# Mutations in an antibody Fv directed at a Planococcus DUF1797 protein

The target was a DUF1797 domain-containing protein from Planococcus, or possibly one domain of it. The site comprised part of a helix, the loop following it and a neighbouring face of β-strands.

Target sequence: MKLESIRTFLSTLLEYRGVRITQTFNSEDGKTLIVQCEPSTGELVIREVSSGMAWEYKTLEEAAQFIDSYLHPETPKVNA

Starting antibody Fv: VH: QITLKESGPTLVKPTQTLTLTCTFSGFLLSTSFFLVSWIRQPPGKALEWLASILTSGTKYYNPSLKSRLTVTKDTSKNQVVLTMTNMDPVDTATYYCARDTAEDGEYWGQGTLVTVSS VL: DIQMTQSPSSLSTSVGDRVTITCRASQDIFHFVAWYQQKPGKAPKLLIYDATKLESGVASRFSGSGSGTDFTFTISSLQPEDVATYFCQQYANLPWTFGQGTKLEIK

Computed backbone of the complex, before any changes:
């Protein structure tokens, strides 16, 4: 999933905070994240299904960057 | 008072397209904070979620049925419309619309029984 | 798809009794569970959301507990008007799915 698509989904969660919706993201290595917006604080809460770990972010961009890097294994860089 | 009412045909022949309309009273779809869902219940069986639409126009479909489903909204008529193609007798069910918001709770229509038979 | 399995499928008990209904998810869904009541010929009514939170206007004898895969719905003291079918529902992942229901009757 591309970073811009991640931003779009997170923007929806923030706009509709308090509606009972969640967004899932599936990584290439089989991990699944569930994301919701906490209505009372407006924070994005990200949970990993297999481990139960959770992270909270106050901004859309921080959450989007975390999700993008978490879901995509690092690609070896070529010196360009 | 907020109410939802499902309307459409009660008898449909196999292969025909079903069109159901959910009409809202006491509330306007022009606000951007609502999720509207279509759910069906075959006689004596579990509820099955079909499709949802945010008042922004973002749509969600049950993956097993998505090729047959279209959900749209018409804010000028205060309606949400479900279209389901290629109806089959196994699609016989009561069809409900429901609205969810953080501010005033969840509301359901009374439901409409749709029978698919030759 | 996440399967929601309810137990029991039916039960019959007396007014004033404590009623417990369970729901098991086929995978970890954290707290993303709702409980519904449905009376014959009527639409479902939301009672509990986020596994434990009581919907506005719902009687306090209804409660929910659990997280992960195992969830419990409780009526602390059964009333005659509580005769209905009860469903769990998950909203952790699409498609959102419902349990098969538990039919509750009074002896």
């Amino acid at each position: 999933m591309k970073l811009e698509s991640i931003r779009t989904f997170l923007s929806t969660l923030l706009e509709y905070r308090g509606v009972r919706i969640t967004q899932t993201f599936n990584s290439e290595d089989g991990k699944t994240l569930i994301v919701q917006c906490e209505p009372s604080t407006g924070e994005l809460v990200i949970r990993e299904v297999s481990s139960g770990m959770a992270w909270e972010y106050k901004t859309l961009e921080e959450a989007a960057q975390f999700i993008d890097s978490y879901l995509h294994p690092e690609t070896p860089k070529v010196n360009a | 008072q907020i109410t939802l009412k499902e309307s459409g045909p009660t008898l449909v022949k196999p292969t025909q397209t079903l069109t159901l309309t959910c009409t809202f009273s006491g509330f306007l779809l022009s606000t951007s904070f609502f999720l509207v869902s279509w759910i069906r219940q075959p006689p004596g069986k579990a509820l099955e979620w079909l499709a949802s639409i945010l008042t922004s126009g973002t749509k969600y479909y049950n993956p097993s049925l998505k090729s047959r489903l279209t959900v749209t909204k018409d804010t000028s008529k205060n309606q949400v419309v479900l279209t389901m193609t290629n109806m089959d007798p196994v699609d016989t069910a009561t069809y409900y619309c429901a609205r969810d918001t953080a501010e005033d709770g969840e509301y359901w229509g009374q439901g409409t029984l749709v029978t698919v038979s030759s | 798809d996440i399967q929601m399995t309810q137990s029991p499928s039916s039960l019959s008990t007396s007014v004033g009794d404590r009623v417990t209904i369970t729901c098991r998810a086929s995978q970890d869904i954290f707290h993303f569970v709702a409980w519904y009541q449905q009376k014959p010929g009527k639409a479902p009514k939301l009672l509990i959301y986020d596994a434990t939170k009581l919907e506005s206007g719902v009687a306090s004898r209804f409660s929910g507990s659990g997280s992960g895969t195992d969830f419990t719905f409780t009526i602390s003291s059964l009333q005659p008007e509580d005769v209905a079918t009860y469903f769990c529902q998950q909203y952790a992942n699409l498609p959102w799915t419902f349990g098969q229901g538990t039919k509750l009757e009074i002896k």

Residues are numbered sequentially along each chain, without an antibody numbering scheme. The heavy chain met the helix at target Tyr16, the light chain covered the strands around target Thr22 and Ile34, and both converged on target Arg20 in the loop. All structures and binding changes were computed predictions rather than measurements. Each round mutated the best design so far, the incumbent, and was compared with it.

## Round 1: heavy Ser32Leu/light Tyr91Gln

The predicted interaction of the heavy Ser32Leu/light Tyr91Gln variant lost much strength against the incumbent. Light Tyr91 had rested against target Arg20 and made a backbone hydrogen bond to Thr22, whereas heavy Ser32 had no steady contact. The variant could not be placed confidently, so loss of the aromatic ring was only a plausible cause.

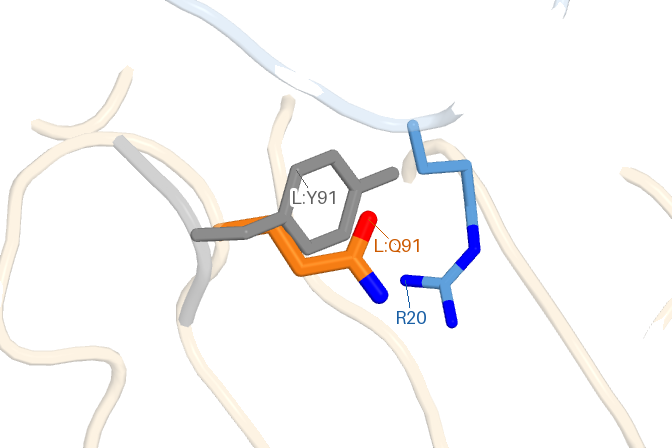
Light Tyr91Gln, laid onto the earlier design's pose near target Arg20, with the old side chain gray, the new one orange and the target blue. Dashes in these pictures mark polar contacts in a single prediction; the text goes by what most predictions agree on, which may be fewer bonds.

## Round 2: heavy Ser32Met/light Tyr91Lys

For heavy Ser32Met/light Tyr91Lys, computed binding was weaker than the incumbent's. Lysine would replace the ring beside target Arg20 with a like charge, a probably unfavourable exchange, although no reliable pose emerged to confirm this.

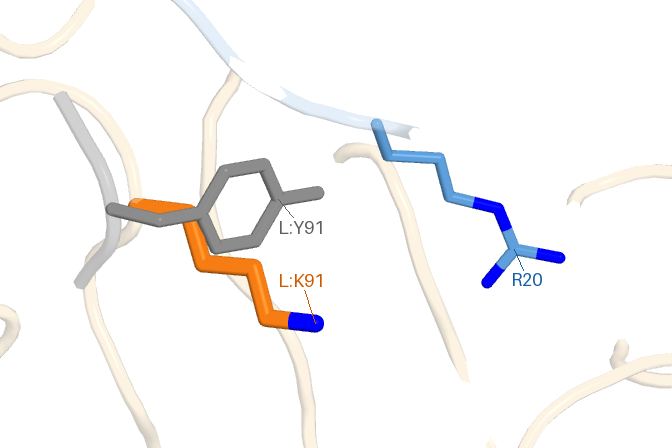
Light Tyr91Lys with target Arg20.

## Round 3: light Tyr91His

According to the structural model, light Tyr91His greatly decreased binding. The complex was again uncertain, but this single mutation showed that the position mattered in itself. Histidine's smaller, more polar ring may have offered too little surface to target Arg20.

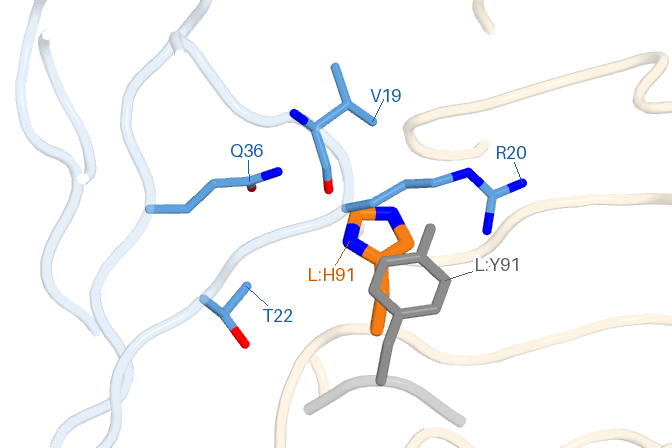
Light Tyr91His with target Val19, Arg20, Thr22 and Gln36.

## Round 4: heavy Leu54Val

With heavy Leu54Val, the modelled interaction fell far below the incumbent's. This CDR-H2 leucine had lain against target Tyr16 on the helix. Valine is also hydrophobic but is shorter and branches nearer the backbone, so it may have failed to reach the ring; its actual contacts remained unresolved.

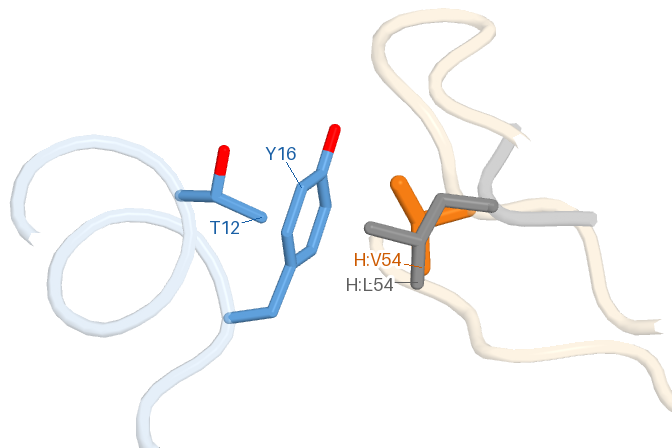
Heavy Leu54Val with target Thr12 and Tyr16.

## Round 5: heavy Ser32Thr/light Phe32Arg

Binding of the heavy Ser32Thr/light Phe32Arg variant was predicted to be far weaker than the incumbent's. Unlike heavy Ser32, light Phe32 had been firmly engaged, covering target Thr22, Ile34 and Gln36. A flexible, charged arginine probably suited this strand surface poorly, though there was no dependable pose to inspect.

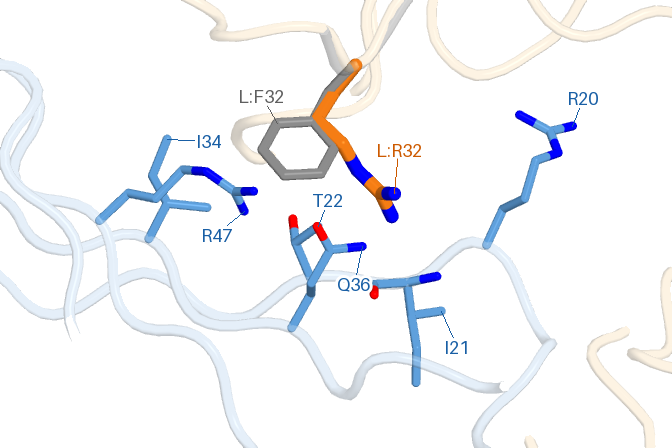
Light Phe32Arg, laid onto the earlier design's pose, with target residues including Thr22, Ile34, Gln36 and Arg47.

## Round 6: light Ala92Leu

In the model, light Ala92Leu decreased binding. The alanine had made a backbone hydrogen bond to target Thr22, which leucine could in principle retain. The variant's placement was uncertain, but added bulk may have hindered the close approach that this bond required.

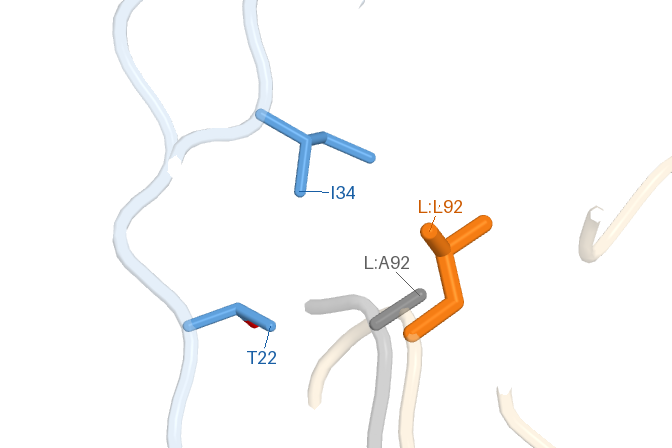
Light Ala92Leu with target Thr22 and Ile34.

## Round 7: heavy Leu35Ile/light Phe32Arg

The heavy Leu35Ile/light Phe32Arg variant lost a great deal of predicted strength, leaving the starting design as the incumbent. Heavy Leu35 had contacted target Val19, and light Phe32 the strands; neither replacement could be located with confidence. A second large decline involving light Phe32Arg cast suspicion on that mutation without isolating it.

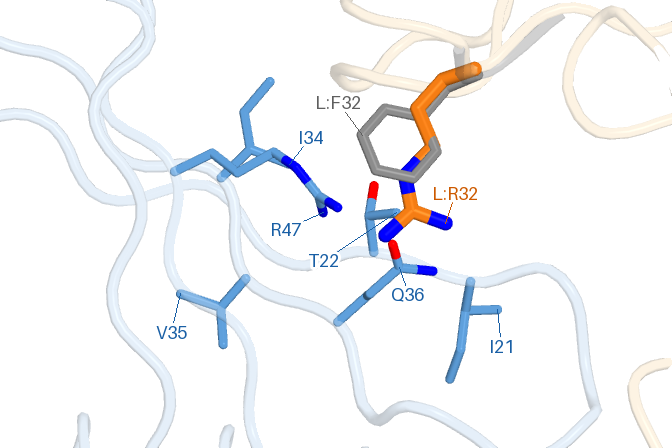
Light Phe32Arg, superposed on the earlier design's pose, with target residues including Ile21, Thr22, Ile34 and Gln36.

## Round 8: heavy Phe33Arg/Ser56Asn

For heavy Phe33Arg/Ser56Asn, computed binding was far stronger than the incumbent's, and both mutations were carried forward. Heavy Phe33 had only grazed target Glu15, Tyr16 and Val19, whereas arginine settled against Glu15 and Tyr16. Heavy Asn56 kept serine's packing and backbone hydrogen bond with target Tyr16, but exchanged a further bond to that residue for one to Glu15.

Both mutations thus engaged an acidic residue on the helix, which a positive charge and an amide donor would be expected to suit. Their contributions could not be separated.

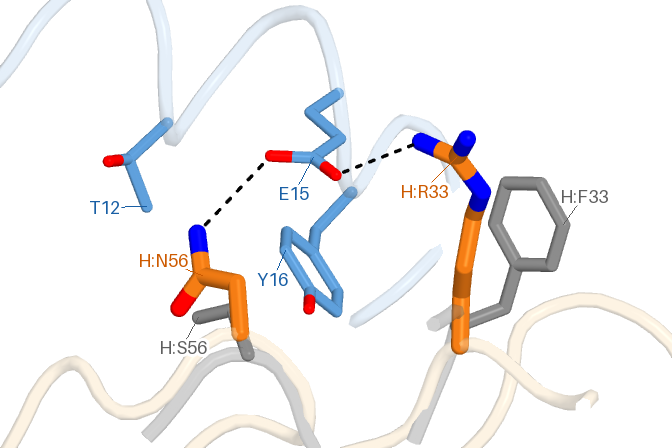
Heavy Phe33Arg/Ser56Asn with target Thr12, Glu15 and Tyr16.

## Round 9: heavy Phe34Val

The model indicated that heavy Phe34Val increased binding, and this variant became the incumbent. Phenylalanine had made marginal contact with target Tyr16 and Val19, and valine merely brushed Tyr16, so local contacts did not explain the gain. Elsewhere, light Gln89 acquired a hydrogen bond to target Arg20, suggesting that the smaller side chain let the interface settle differently.

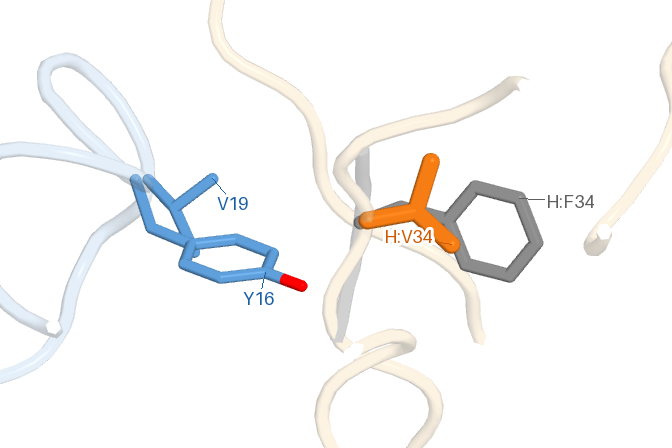
Heavy Phe34Val with target Tyr16 and Val19.

## Round 10: heavy Val34Leu/Thr58Met

The predicted interaction of heavy Val34Leu/Thr58Met kept roughly the strength of the incumbent, which was retained. Leucine restored a faint contact with target Val19. Methionine lay against target Phe9 and Thr12, where threonine had scarcely reached Thr12, but this wider coverage brought the pair no net advantage.

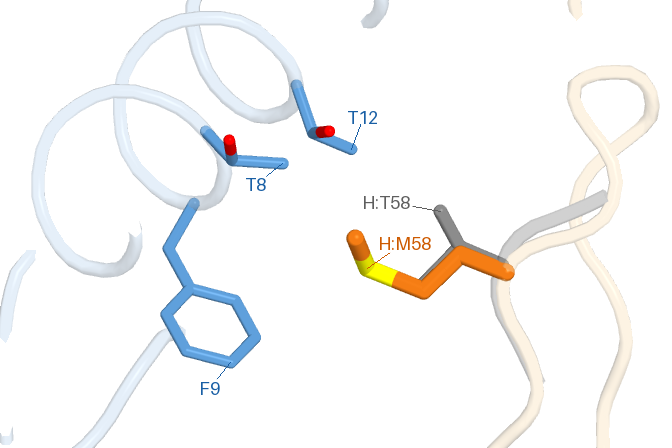
Heavy Thr58Met with target Thr8, Phe9 and Thr12.

## Round 11: heavy Asn56Met/Tyr60Leu

Expected binding for heavy Asn56Met/Tyr60Leu was far weaker than the incumbent's. Methionine lacks the amide with which heavy Asn56 could bond to target Glu15, while heavy Tyr60 had only skimmed target Thr12 and Ile21. Loss of the polar contact was a reasonable explanation, but no trustworthy pose was obtained, and the tyrosine may also have had a structural role.

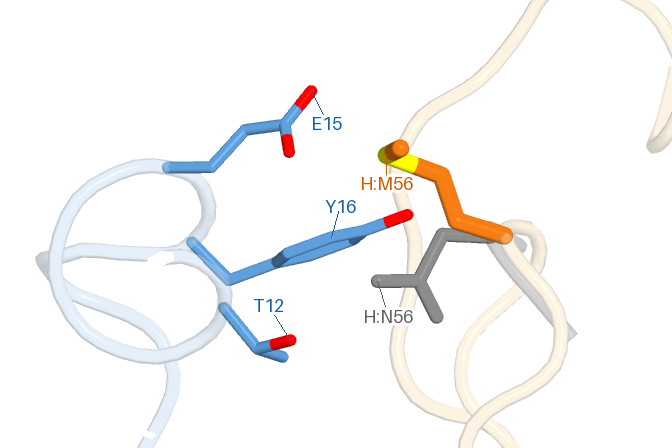
Heavy Asn56Met with target Thr12, Glu15 and Tyr16.

## Round 12: heavy Arg33Leu/light Tyr49Asn

According to the model, heavy Arg33Leu/light Tyr49Asn decreased binding. Leucine still met target Glu15 and Tyr16, but without a complementary charge, and hydrogen bonds from heavy Thr55 to Tyr16 and heavy Asn56 to Glu15 disappeared. In the light framework, asparagine preserved little of tyrosine's contact with target Arg20. Either mutation could have been responsible, and a new salt bridge between light Asp28 and target Arg47 did not compensate.

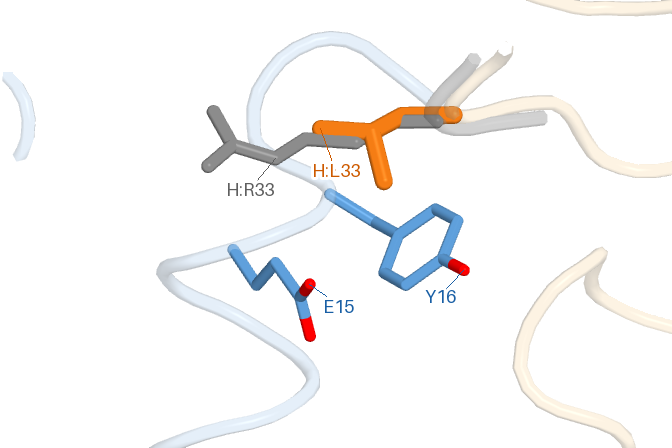
Heavy Arg33Leu with target Glu15 and Tyr16.

## Round 13: light His31Asp/Asn93Ser

With light His31Asp/Asn93Ser, the modelled interaction held about level, and the incumbent stayed. Light position 31 traded a hydrogen bond to target Gln36 for a salt bridge with Arg47, while serine loosened the contact that light Asn93 had made with target Thr24. These effects may have cancelled, or each may have been small.

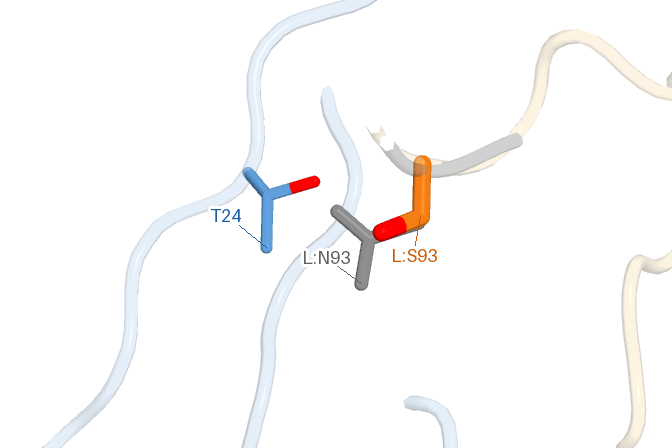
Light Asn93Ser with target Thr24.

## Round 14: heavy Asn56His/light Asn93Thr

Predicted binding of heavy Asn56His/light Asn93Thr was on par with the incumbent's, and neither mutation was kept. Histidine preserved the hydrogen bonds to target Glu15 and Tyr16 and added contact with Thr12, although heavy Thr55 lost its backbone bond to Tyr16. Light residue 93 shifted from target Thr24 to Ile34. Histidine's ability to donate a hydrogen bond probably let it stand in for asparagine.

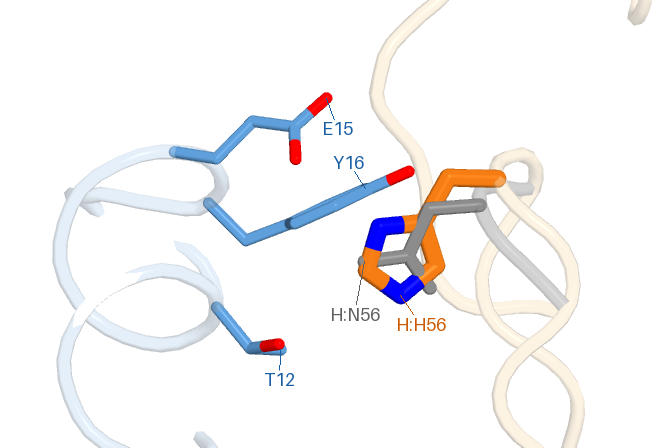
Heavy Asn56His with target Thr12, Glu15 and Tyr16.

## Round 15: heavy Leu35Ile/Asn56Tyr

In the model, heavy Leu35Ile/Asn56Tyr sharply decreased binding. Heavy Leu35 by now touched both target Val19 and Ile21, but isoleucine reached only Val19. The bulky tyrosine lay against target Glu15 and Tyr16 without bonding to Glu15. Heavy Asp100 also lost its hydrogen bond to the backbone of target Arg20, and light Phe30 left target Ile34 and Val49, suggesting a disturbance across the interface.

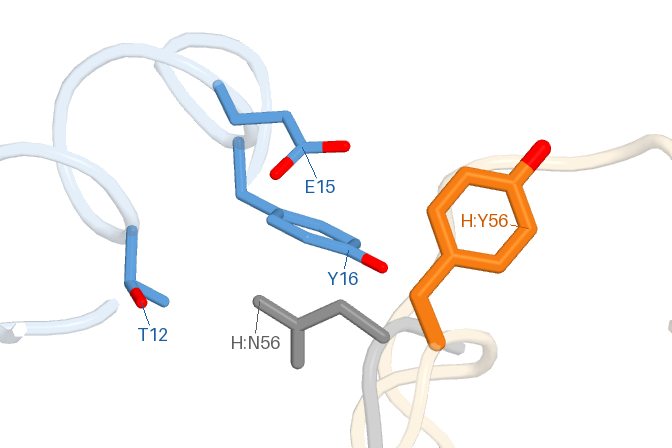
Heavy Asn56Tyr with target Thr12, Glu15 and Tyr16.

## Round 16: heavy Leu35Phe/light Tyr49Glu

The computed interaction of heavy Leu35Phe/light Tyr49Glu lost strength against the incumbent. Phenylalanine maintained leucine's contacts with target Val19 and Ile21, and glutamate stayed against Arg20 while adding a salt bridge. Apart from light Phe30 leaving target Gly52, the contacts offered little explanation. Target Arg20 already had acidic partners in heavy Asp100 and Glu106, so another may not have repaid the cost of shedding water.

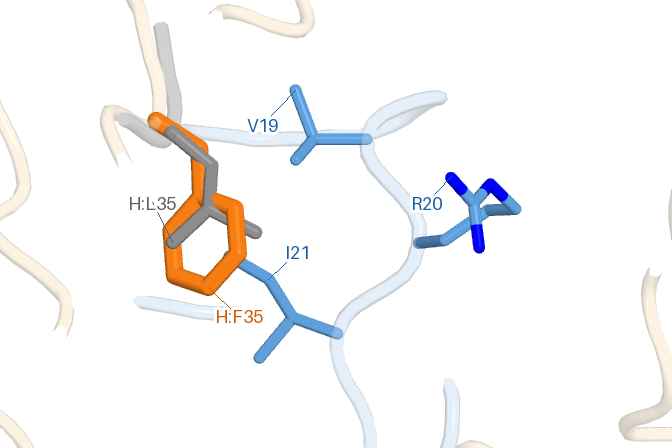
Heavy Leu35Phe with target Val19, Arg20 and Ile21.

## Round 17: light Phe30Glu/Gln89Glu

For light Phe30Glu/Gln89Glu, predicted binding was far weaker than the incumbent's. Light Phe30 had spanned target Ile34, Arg47, Val49 and Gly52, whereas glutamate engaged only Arg47, albeit with a salt bridge. Light Glu89 lost glutamine's hydrogen bond to target Arg20. The new ion pair was probably a poor substitute for broad nonpolar contact, though both mutations may have contributed.

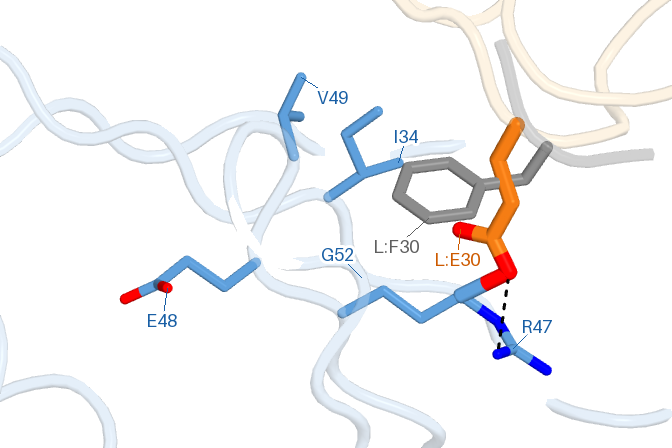
Light Phe30Glu with target Ile34, Arg47, Glu48, Val49 and Gly52.

## Round 18: heavy Thr101Ser/light Tyr91Trp

According to the model, heavy Thr101Ser/light Tyr91Trp increased binding, and the pair was adopted. Tryptophan kept the contact with target Arg20 and the backbone hydrogen bond to Thr22, while spreading over Ile21 and Thr22. Heavy residue 101 remained in only slight contact with the target loop. Light Tyr36 and Gln89 lost their hydrogen bonds to target Arg20, and heavy Leu35 left target Val19. The larger ring plausibly outweighed these losses, although it was not tested alone.

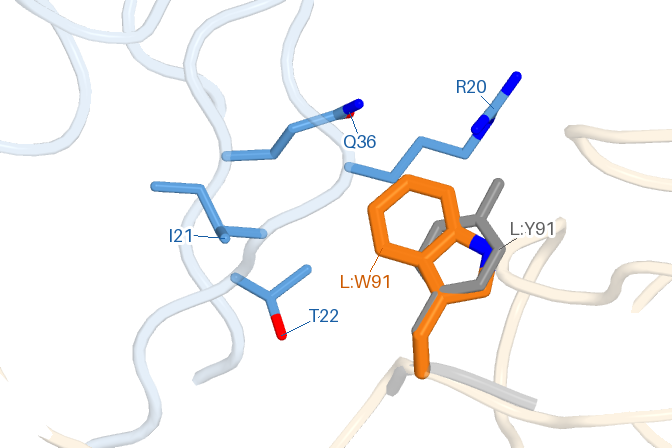
Light Tyr91Trp with target Arg20, Ile21, Thr22 and Gln36.

## Heavy Phe33Arg/Phe34Val/Ser56Asn/Thr101Ser with light Tyr91Trp

The best design combined the mutations of rounds 8, 9 and 18. Its interface was modelled with confidence, and its predicted binding was far stronger than that of the starting design.

Final sequence: VH: QITLKESGPTLVKPTQTLTLTCTFSGFLLSTSRVLVSWIRQPPGKALEWLASILTNGTKYYNPSLKSRLTVTKDTSKNQVVLTMTNMDPVDTATYYCARDSAEDGEYWGQGTLVTVSS VL: DIQMTQSPSSLSTSVGDRVTITCRASQDIFHFVAWYQQKPGKAPKLLIYDATKLESGVASRFSGSGSGTDFTFTISSLQPEDVATYFCQQWANLPWTFGQGTKLEIK

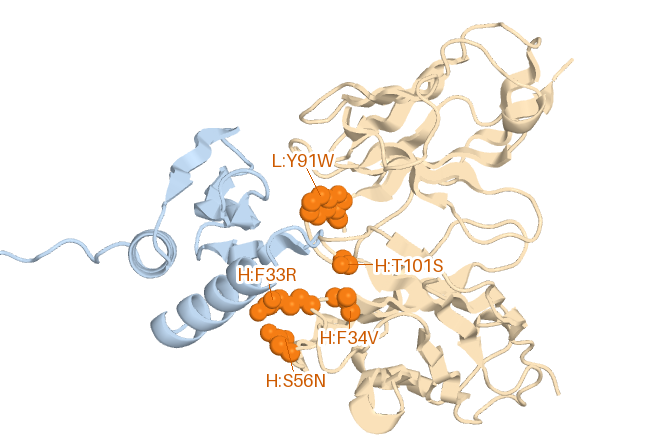
The final complex, with the target pale blue, the binder pale orange and side chains that differ from the start as orange spheres.

## What the predictions favoured

At the target helix, the predictions favoured polar partners for Glu15 together with packing around Tyr16. Heavy Arg33 and a compact hydrogen-bond donor at heavy 56, asparagine or histidine, provided these alongside heavy Leu54. Behind them, valine was preferred to phenylalanine at heavy 34.

In the centre, the favoured design paired target Arg20 with acidic heavy Asp100 and Glu106 and placed heavy Leu35 against target Ile21. It had a large aromatic ring at light 91, with tryptophan in the best variant, and a small alanine at light 92, both making backbone hydrogen bonds to target Thr22. Light Phe30 and Phe32 supplied aromatic cover for the strands around target Ile34, while light 31 and 93 and heavy 58 appeared more tolerant.

The predictions disfavoured shortening heavy Leu54, enlarging light Ala92 and placing a smaller polar residue at light 91. Paired mutations argued, less directly, against reshaping heavy Leu35, placing methionine or tyrosine at heavy 56, and exchanging the light chain's interface aromatics for charged residues, even where a salt bridge resulted.